# Fitting a minibinder to an AMP-binding protein

This site on an AMP-binding protein from Enterobacterales poses a mixed chemical problem. Aromatic and aliphatic side chains lie beside charged groups and exposed backbone, so a binder has to cover greasy surface without stranding polar atoms away from water.

Target sequence: MATFISPILEALFRHARQAPESTALLCGDRRWSYRRLADRACMMAAALRHAGLKQQAVLLNLQKGPDAVAAMYACWLSGNHYVPIDFSQPTARIERIIAAASPALIVDEGWLSALDGRTDLDGAWPEAIAALGSPSPPFSILQAPQAPRKGCKSPMTC

Starting binder, 91 residues: SEEERAFVILSAQLLQWALEFSPHPKAAKAAANIILDLYEEDPATAKEALEKLVEAENKINEAEGEVVIDIPKGKEVIVDTKTGKAVLRKK

A model of the two together, with the target as the first chain:
């Protein structure tokens, strides 16, 4: 089921095509245009595809910020799903969650740094979101504090 | 279904983070809360309203005042980027 995800992805690229230099994200002094967000998300998605990831959990070990948003888009664009880390937890607990999750890939600052200068990736914007296929459904997203995935609590009141 | 719930939760996380870093975070949050309230009463209309809201994102980001977003069933969401408030009303 990707019906609510498809509009979110379509809107990103609609805005990037129609108003590429308009502000999409503003984080302190950092301003990302729609072009930059779309470009970044597509490059990350290309890297995930190049690594052979399909319908896998990708752990996001990133602070809140524009790169984390781009990584979330990239997971959907590549047919995967994300599991963000809750940095309000103690470091030792975060490390145990990562070890228990056994994610297919961890996106962290080092992974992002290694992305720069890659010339083997096709980071082109998709022409149609419907052609990307559905990401794998994240069943068993989160259990109580020991779970590697976020639990299935409703988005509002669940 | 559990699968549907998981996709809704992950989508809400993406929107929350994207809205937090939008140019008008208070206005964007107010509009999103209207969609969430609508979801409890009429989920199909709320899904369509979400589509209209994300389509209008750039219009909201660039606005200096009121933005009107048409949603299904003769309703509209009015977002004021200067006050950070939003309301749902019948057209």
């Amino acid at each position: 089921m990707a019906t609510f995800i498809s509009p979110i992805l379509e809107a990103l690229f609609r805005h990037a095509r129609q108003a590429p230099e308009s502000t999409a994200l503003l984080c302190g002094d950092r301003r990302w245009s729609y072009r930059r967000l779309a470009d970044r998300a597509c490059m990350m998605a290309a890297a995930l595809r190049h690594a052979g990831l399909k319908q896998q959990a990708v752990l996001l070990n990133l602070q809140k910020g524009p790169d984390a948003v781009a990584a979330m888009y990239a997971c959907w664009l590549s047919g995967n799903h994300y599991v963000p880390i809750d940095f309000s937890q103690p470091t030792a607990r975060i490390e145990r969650i990562i070890a228990a999750a056994s994610p297919a890939l961890i996106v962290d600052e080092g992974w992002l740094s290694a992305l720069d200068g890659r010339t083997d990736l096709d980071g082109a914007w998709p022409e149609a979101i419907a052609a990307l296929g559905s990401p794998s459904p994240p069943f068993s997203i989160l259990q109580a504090p020991q779970a590697p995935r976020k639990g299935c609590k409703s988005p509002m009141t669940c | 279904s559990e699968e549907e719930r998981a996709f809704v939760i992950l989508s809400a996380q993406l929107l929350q983070w994207a809205l937090e870093f939008s140019p008008h975070p208070k206005a964007a949050k107010a509009a999103a809360n209207i969609i969430l309230d609508l979801y409890e009463e009429d989920p199909a209309t709320a899904k369509e309203a979400l589509e209209k809201l994300v389509e209008a994102e750039n219009k909201i980001n660039e606005a200096e005042g009121e933005v009107v977003i048409d949603i299904p069933k003769g309703k509209e969401v009015i977002v004021d980027t200067k006050t950070g408030k939003a309301v749902l009303r019948k057209k």

Nothing here is measured in a lab: every structure and outcome is computed. Each round changes the working design, the best binder so far. Target residues are labelled as such, and all others are the binder's.

## Round 1: V54→T, E57→H

In helix 3, V54 touches target P7 and A11 and makes a backbone hydrogen bond to target H15. E57 lies against target H15 and hydrogen-bonds to target Y34. In this variant, predicted recognition of the target is far poorer than in the starting design, which stays. No reliable binding mode emerges to show which change is responsible.

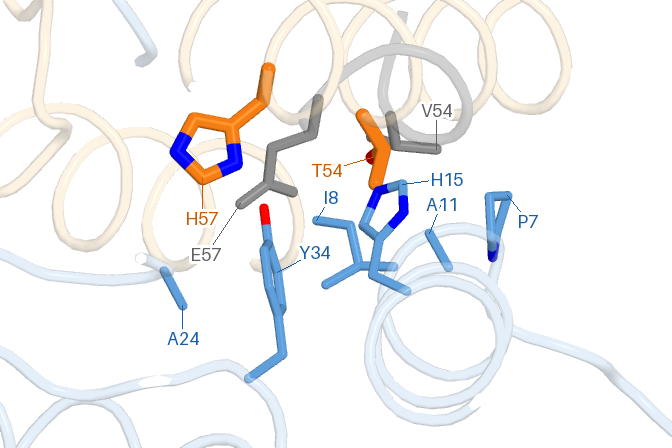
V54→T and E57→H near target P7, A11, H15 and Y34, with old side chains gray, new ones orange and target residues blue. Each close-up shows one of several predicted models, with close polar atoms joined by dashes; the text goes by what most predictions agree on, which may be fewer bonds.

## Round 2: E4→Q, F7→H, L14→R, E20→D

Along helix 1, E4 touches target M1, F7 a patch including target I5 and W76, and L14 target M72 and Y73. E20 forms a salt bridge with target K64. The predicted affinity conferred by these changes falls far below that of the working design. The complex is uncertain, but burying arginine's charge in a hydrophobic patch is a plausible cost.

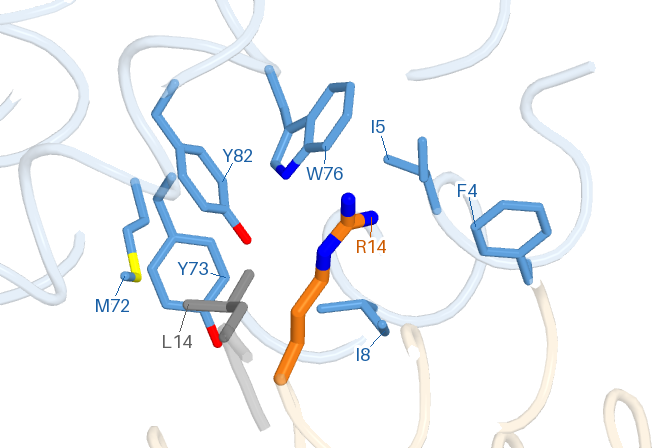
L14→R laid onto the earlier pose, near target M72, Y73 and Y82.

## Round 3: L36→F, V54→A

L36, in helix 2, has no lasting target contact, while V54 rests on target P7 and A11. As a result of the pair, predicted affinity is gained, and this becomes the working design. A54 keeps its backbone bond and touches target I8, as L14 now does. L50 reaches target P7 and E55 target R14, while F36 stays off the interface. The smaller alanine may let the helices settle differently, though neither change is isolated.

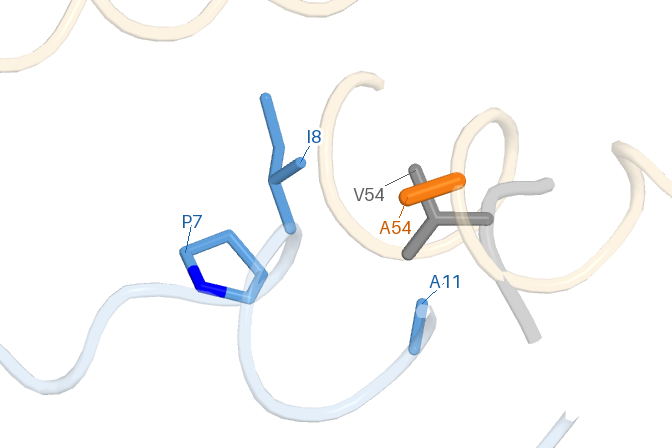
V54→A beside target P7, I8 and A11.

## Round 4: F21→Q

F21, late in helix 1, nestles among target L25, C27, K64 and G65 and pairs its backbone with that of target L26. In the F21→Q variant, modelled recognition is far poorer than in the working design. The binder has no dependable placement. Glutamine could make the same backbone bond, so the loss probably reflects the ring's hydrophobic packing.

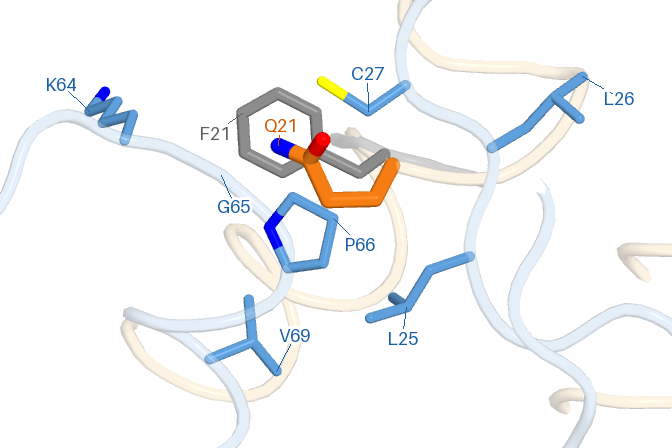
F21→Q laid onto the earlier pose, near target L25, L26, C27 and K64.

## Round 5: F7→M

F7 now contacts target F4, L132 and P135. The computed affinity conferred by F7→M trails that of the working design. Methionine turns to target W76, and the binder shifts, losing the contacts that L14, L50 and E55 gained in round 3. A rigid ring may hold this end of the helix better than a flexible chain.

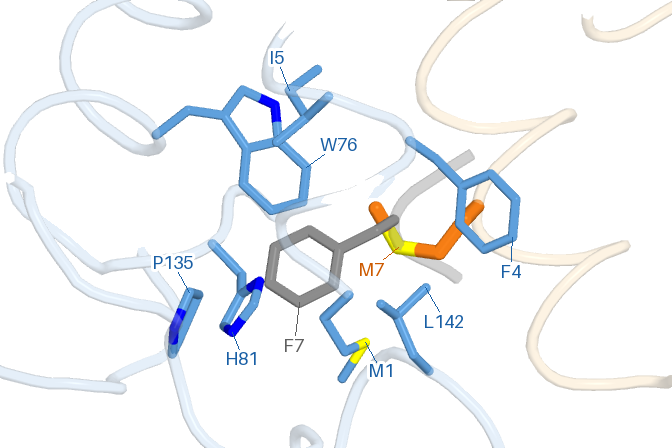
F7→M near target F4, W76 and P135.

## Round 6: R5→H, L10→K, P23→A, E57→M

In helix 1, R5 has no regular partner and L10 sits against target W76, Y82 and I141. Loop residue P23 touches target T23, and E57 bonds to target Y34. As a result of these changes, much predicted affinity is lost, and the working design stands. No convincing complex forms; lysine's charge in a nonpolar spot is one possible cause.

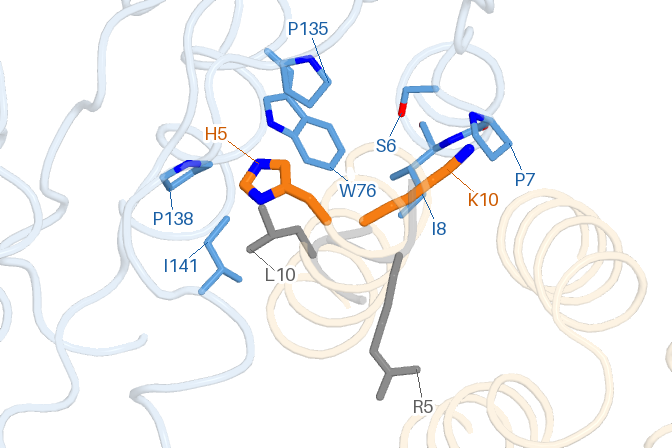
L10→K and R5→H laid onto the earlier pose, with target W76, P135 and I141.

## Round 7: F7→L, L14→I, F21→D, F36→M

F7 touches target F4, L14 meets target I8, M72 and Y73, and F21 covers target L25 and C27. F36 has no stable contact. In this variant, predicted recognition is far poorer than in the working design. Its placement is unresolved, but round 4 suggests that losing the F21 ring could be enough.

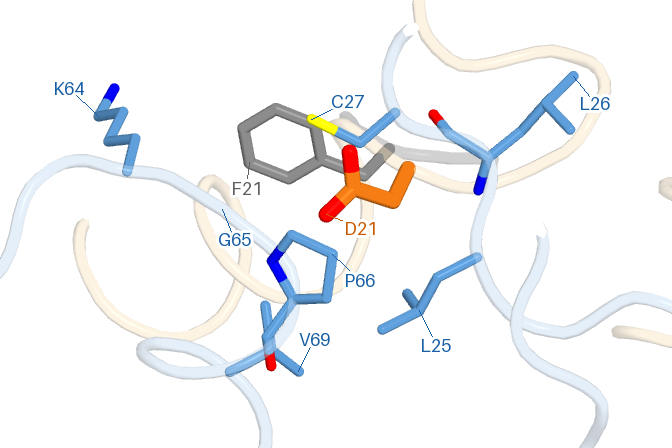
F21→D laid onto the earlier pose, near target L25, C27 and K64.

## Round 8: L14→F

L14 faces target I8, M72 and Y73 from the middle of helix 1. The predicted affinity conferred by L14→F exceeds that of the working design, and the change is kept. Phenylalanine retains those partners and adds target W76 and Y82, with a backbone hydrogen bond to the latter. The larger ring probably fills an aromatic hollow that leucine only partly occupies.

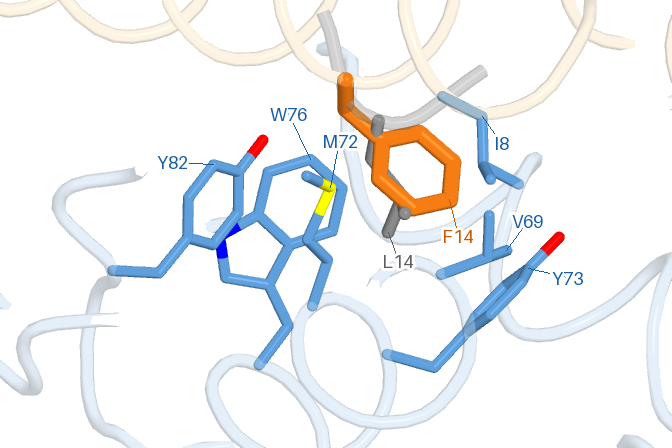
L14→F among target I8, M72, Y73, W76 and Y82.

## Round 9: W17→H, E57→Q

W17, in helix 1, spans target K64, A68, M72, P84 and I85, while E57 touches target H15 and bonds to target Y34. As a result of both changes, computed affinity is gained, so both carry forward. H17 keeps only target M72, Q57 merely grazes its partners, and the backbone bonds to target Y82 disappear. These thinner contacts do not explain the gain.

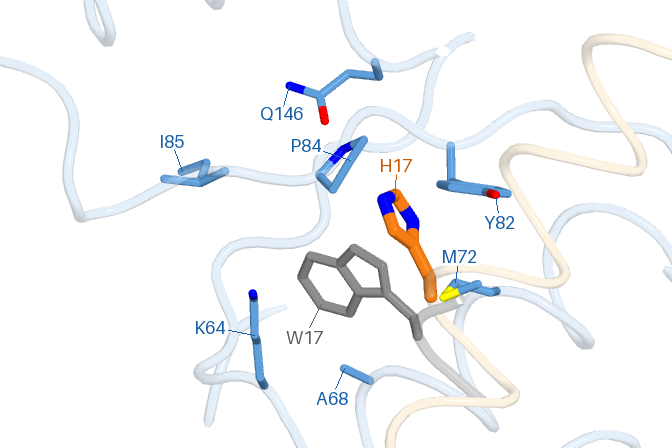
W17→H near target K64, M72, Y82 and Q146.

## Round 10: S11→H, F14→L, H17→E, P23→K

S11, in helix 1, brushes target F4, I8 and W76. F14 occupies the aromatic hollow, H17 touches target M72, and P23 meets target T23 and L26. In this variant, modelled recognition is far poorer than in the working design. The binder moves: L14 and K23 lack stable partners, and H11 and E17 make only glancing contact. Losing the F14 ring likely contributes.

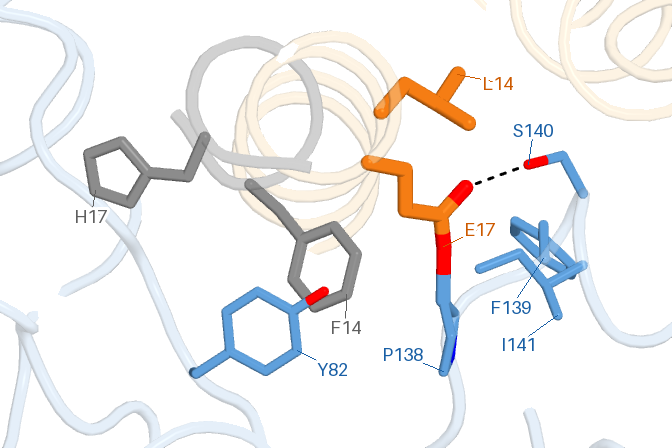
F14→L and H17→E, with the old binder laid onto the new pose, near target Y82 and F139.

## Round 11: L10→A, F14→I, A18→I, A54→V

L10 touches target P137, F14 fills its hollow, and nearby A18 skims target L25, V69 and M72. A54 has its backbone bond to target H15. The expected affinity conferred by this set trails that of the working design. I18 gains target V69 and Y73, and V54 target P7 and A11. However, A10 hardly reaches the target and I14 keeps only target W76 and Y82. Lost packing at 10 and 14 may outweigh the additions.

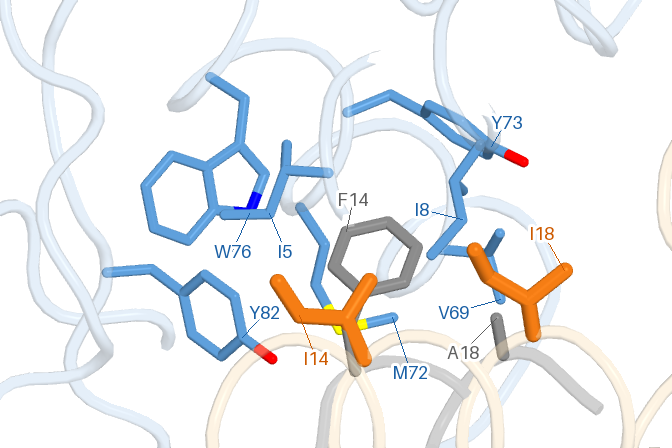
F14→I and A18→I near target V69, Y73, W76 and Y82.

## Round 12: F36→E

F36 sits in helix 2 without a persistent target contact. As a result of F36→E, predicted affinity is lost, and the working design stays. Glutamate finds no partner either, but the binder shifts and L50 leaves target P7. The effect is presumably indirect.

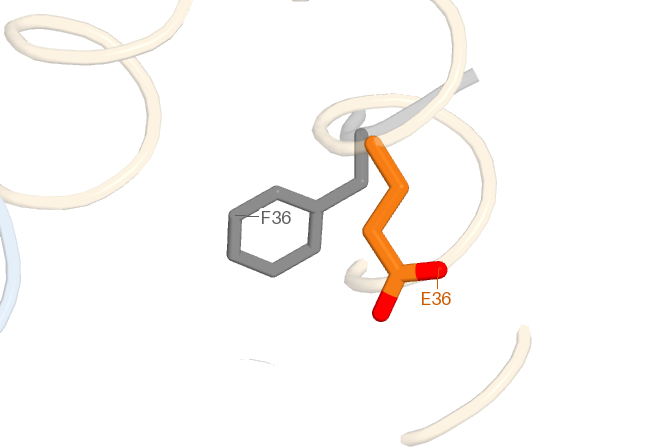
F36→E, with no target residue close enough to draw.

## Round 13: S11→Q, A18→V, F36→E, E64→D

S11 and A18 only skim the target, while F36 and loop residue E64 have no lasting contact. In this variant, predicted recognition is improved over the working design, and all four changes are adopted. Q11 hydrogen-bonds to target S6 and rests on target P7, V18 meets target Y73, and F14 adds target L9. Since F36→E alone is unfavorable, the better reach at 11 and 18 is the likelier source of the gain.

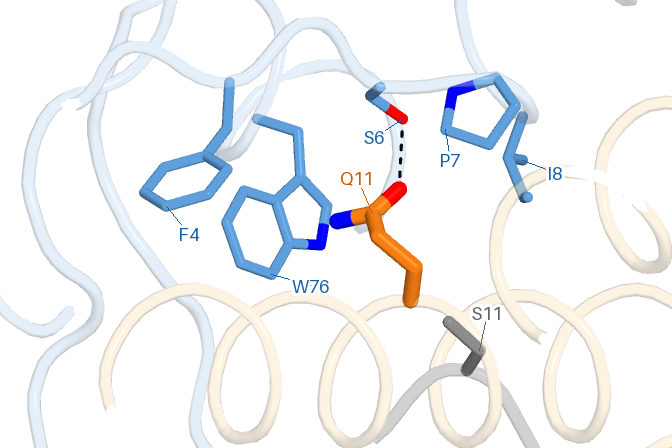
S11→Q near target F4, S6, P7 and I8.

## Round 14: Q11→F, N58→K

Q11 bonds to target S6, and N58, in helix 3, lies against target H15 and Y34. The computed affinity conferred by this pair lags far behind that of the working design. F11 moves to target I5 and I8, K58 adds target A19, and L15 loses target I8. The ring cannot replace glutamine's hydrogen bond and may displace helix 1, though lysine could share the blame.

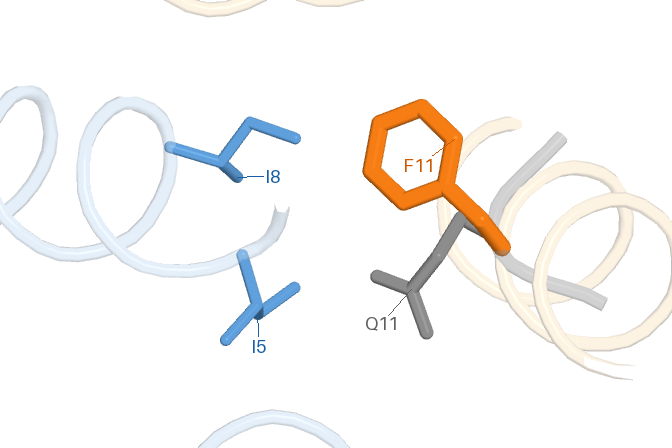
Q11→F beside target I5 and I8, with the old binder laid onto the new pose.

## Round 15: L10→M, H17→W, E48→K, N58→V

L10 touches target W76 and P135, and H17 now hydrogen-bonds to target Y82 and Q146. In helix 3, E48 has no partner and N58 meets target H15 and Y34. As a result of these changes, modelled affinity is lost, and none is kept. M10 retains only target W76, V58 adds target A19, and W17 covers target K64, A68 and M72 without histidine's bonds. Polar fit may matter more than bulk at 17.

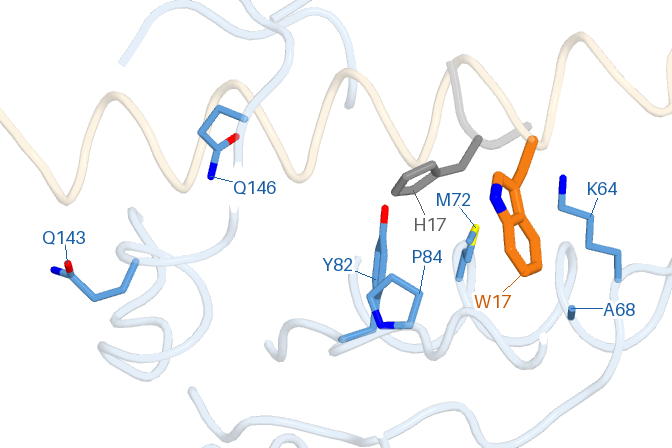
H17→W near target K64, M72, Y82 and Q146.

## Round 16: E51→N, E55→H

In helix 3, E51 touches target P7, while E55 forms a salt bridge with target R14 and a backbone bond to target H15. In this variant, predicted recognition is far poorer than in the working design. N51 keeps its contact, and H55 touches target P7 and R14, but both of E55's polar links vanish, as does the Q11 bond to target S6. Losing the charge pair is a likely cause.

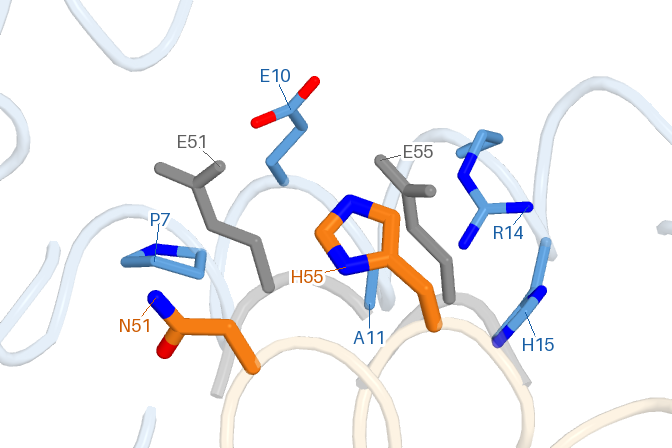
E55→H and E51→N near target P7, R14 and H15.

## The resulting design

The best design comes from round 13 and is predicted to bind far better than the start. It carries S11→Q, L14→F, W17→H, A18→V, L36→E, V54→A, E57→Q and E64→D.

Final sequence: SEEERAFVILQAQFLQHVLEFSPHPKAAKAAANIIEDLYEEDPATAKEALEKLAEAQNKINEADGEVVIDIPKGKEVIVDTKTGKAVLRKK

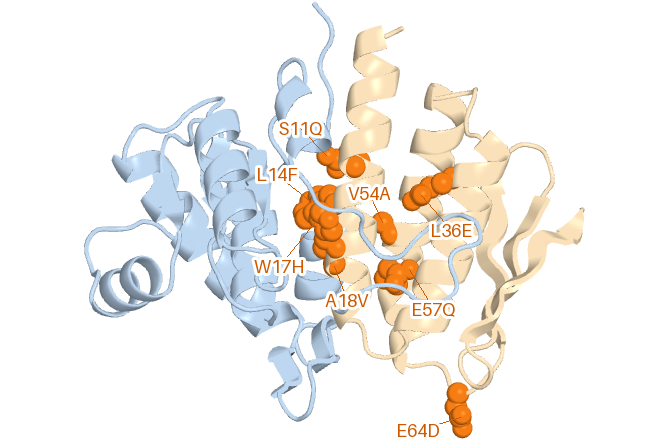
The whole final complex, with the target pale blue, the binder pale orange and side chains that differ from the start as orange spheres.

## What this target wants

The predictions favor three phenylalanines along helix 1, each supported by a single change. F7 lies against the target's N-terminal segment, F14 fills the hollow around target M72, Y73, W76 and Y82, and F21 sits beside the strand carrying target L26 and C27. Between them, evidence from combined changes favors leucine at 10, hydrogen-bonding glutamine at 11 and histidine at 17, and a modest hydrophobe at 18.

On helix 3, the favored face is mostly polar: a small residue at 54, an acid at 55 opposite target R14, and N58 against target H15 and Y34. N61 and E62 add hydrogen bonds but are untested.

The predictions argue against removing the rings and, less directly, against charges at 10 or 14, bulky aromatics at 11 or 17, and giving up the salt bridge at 55.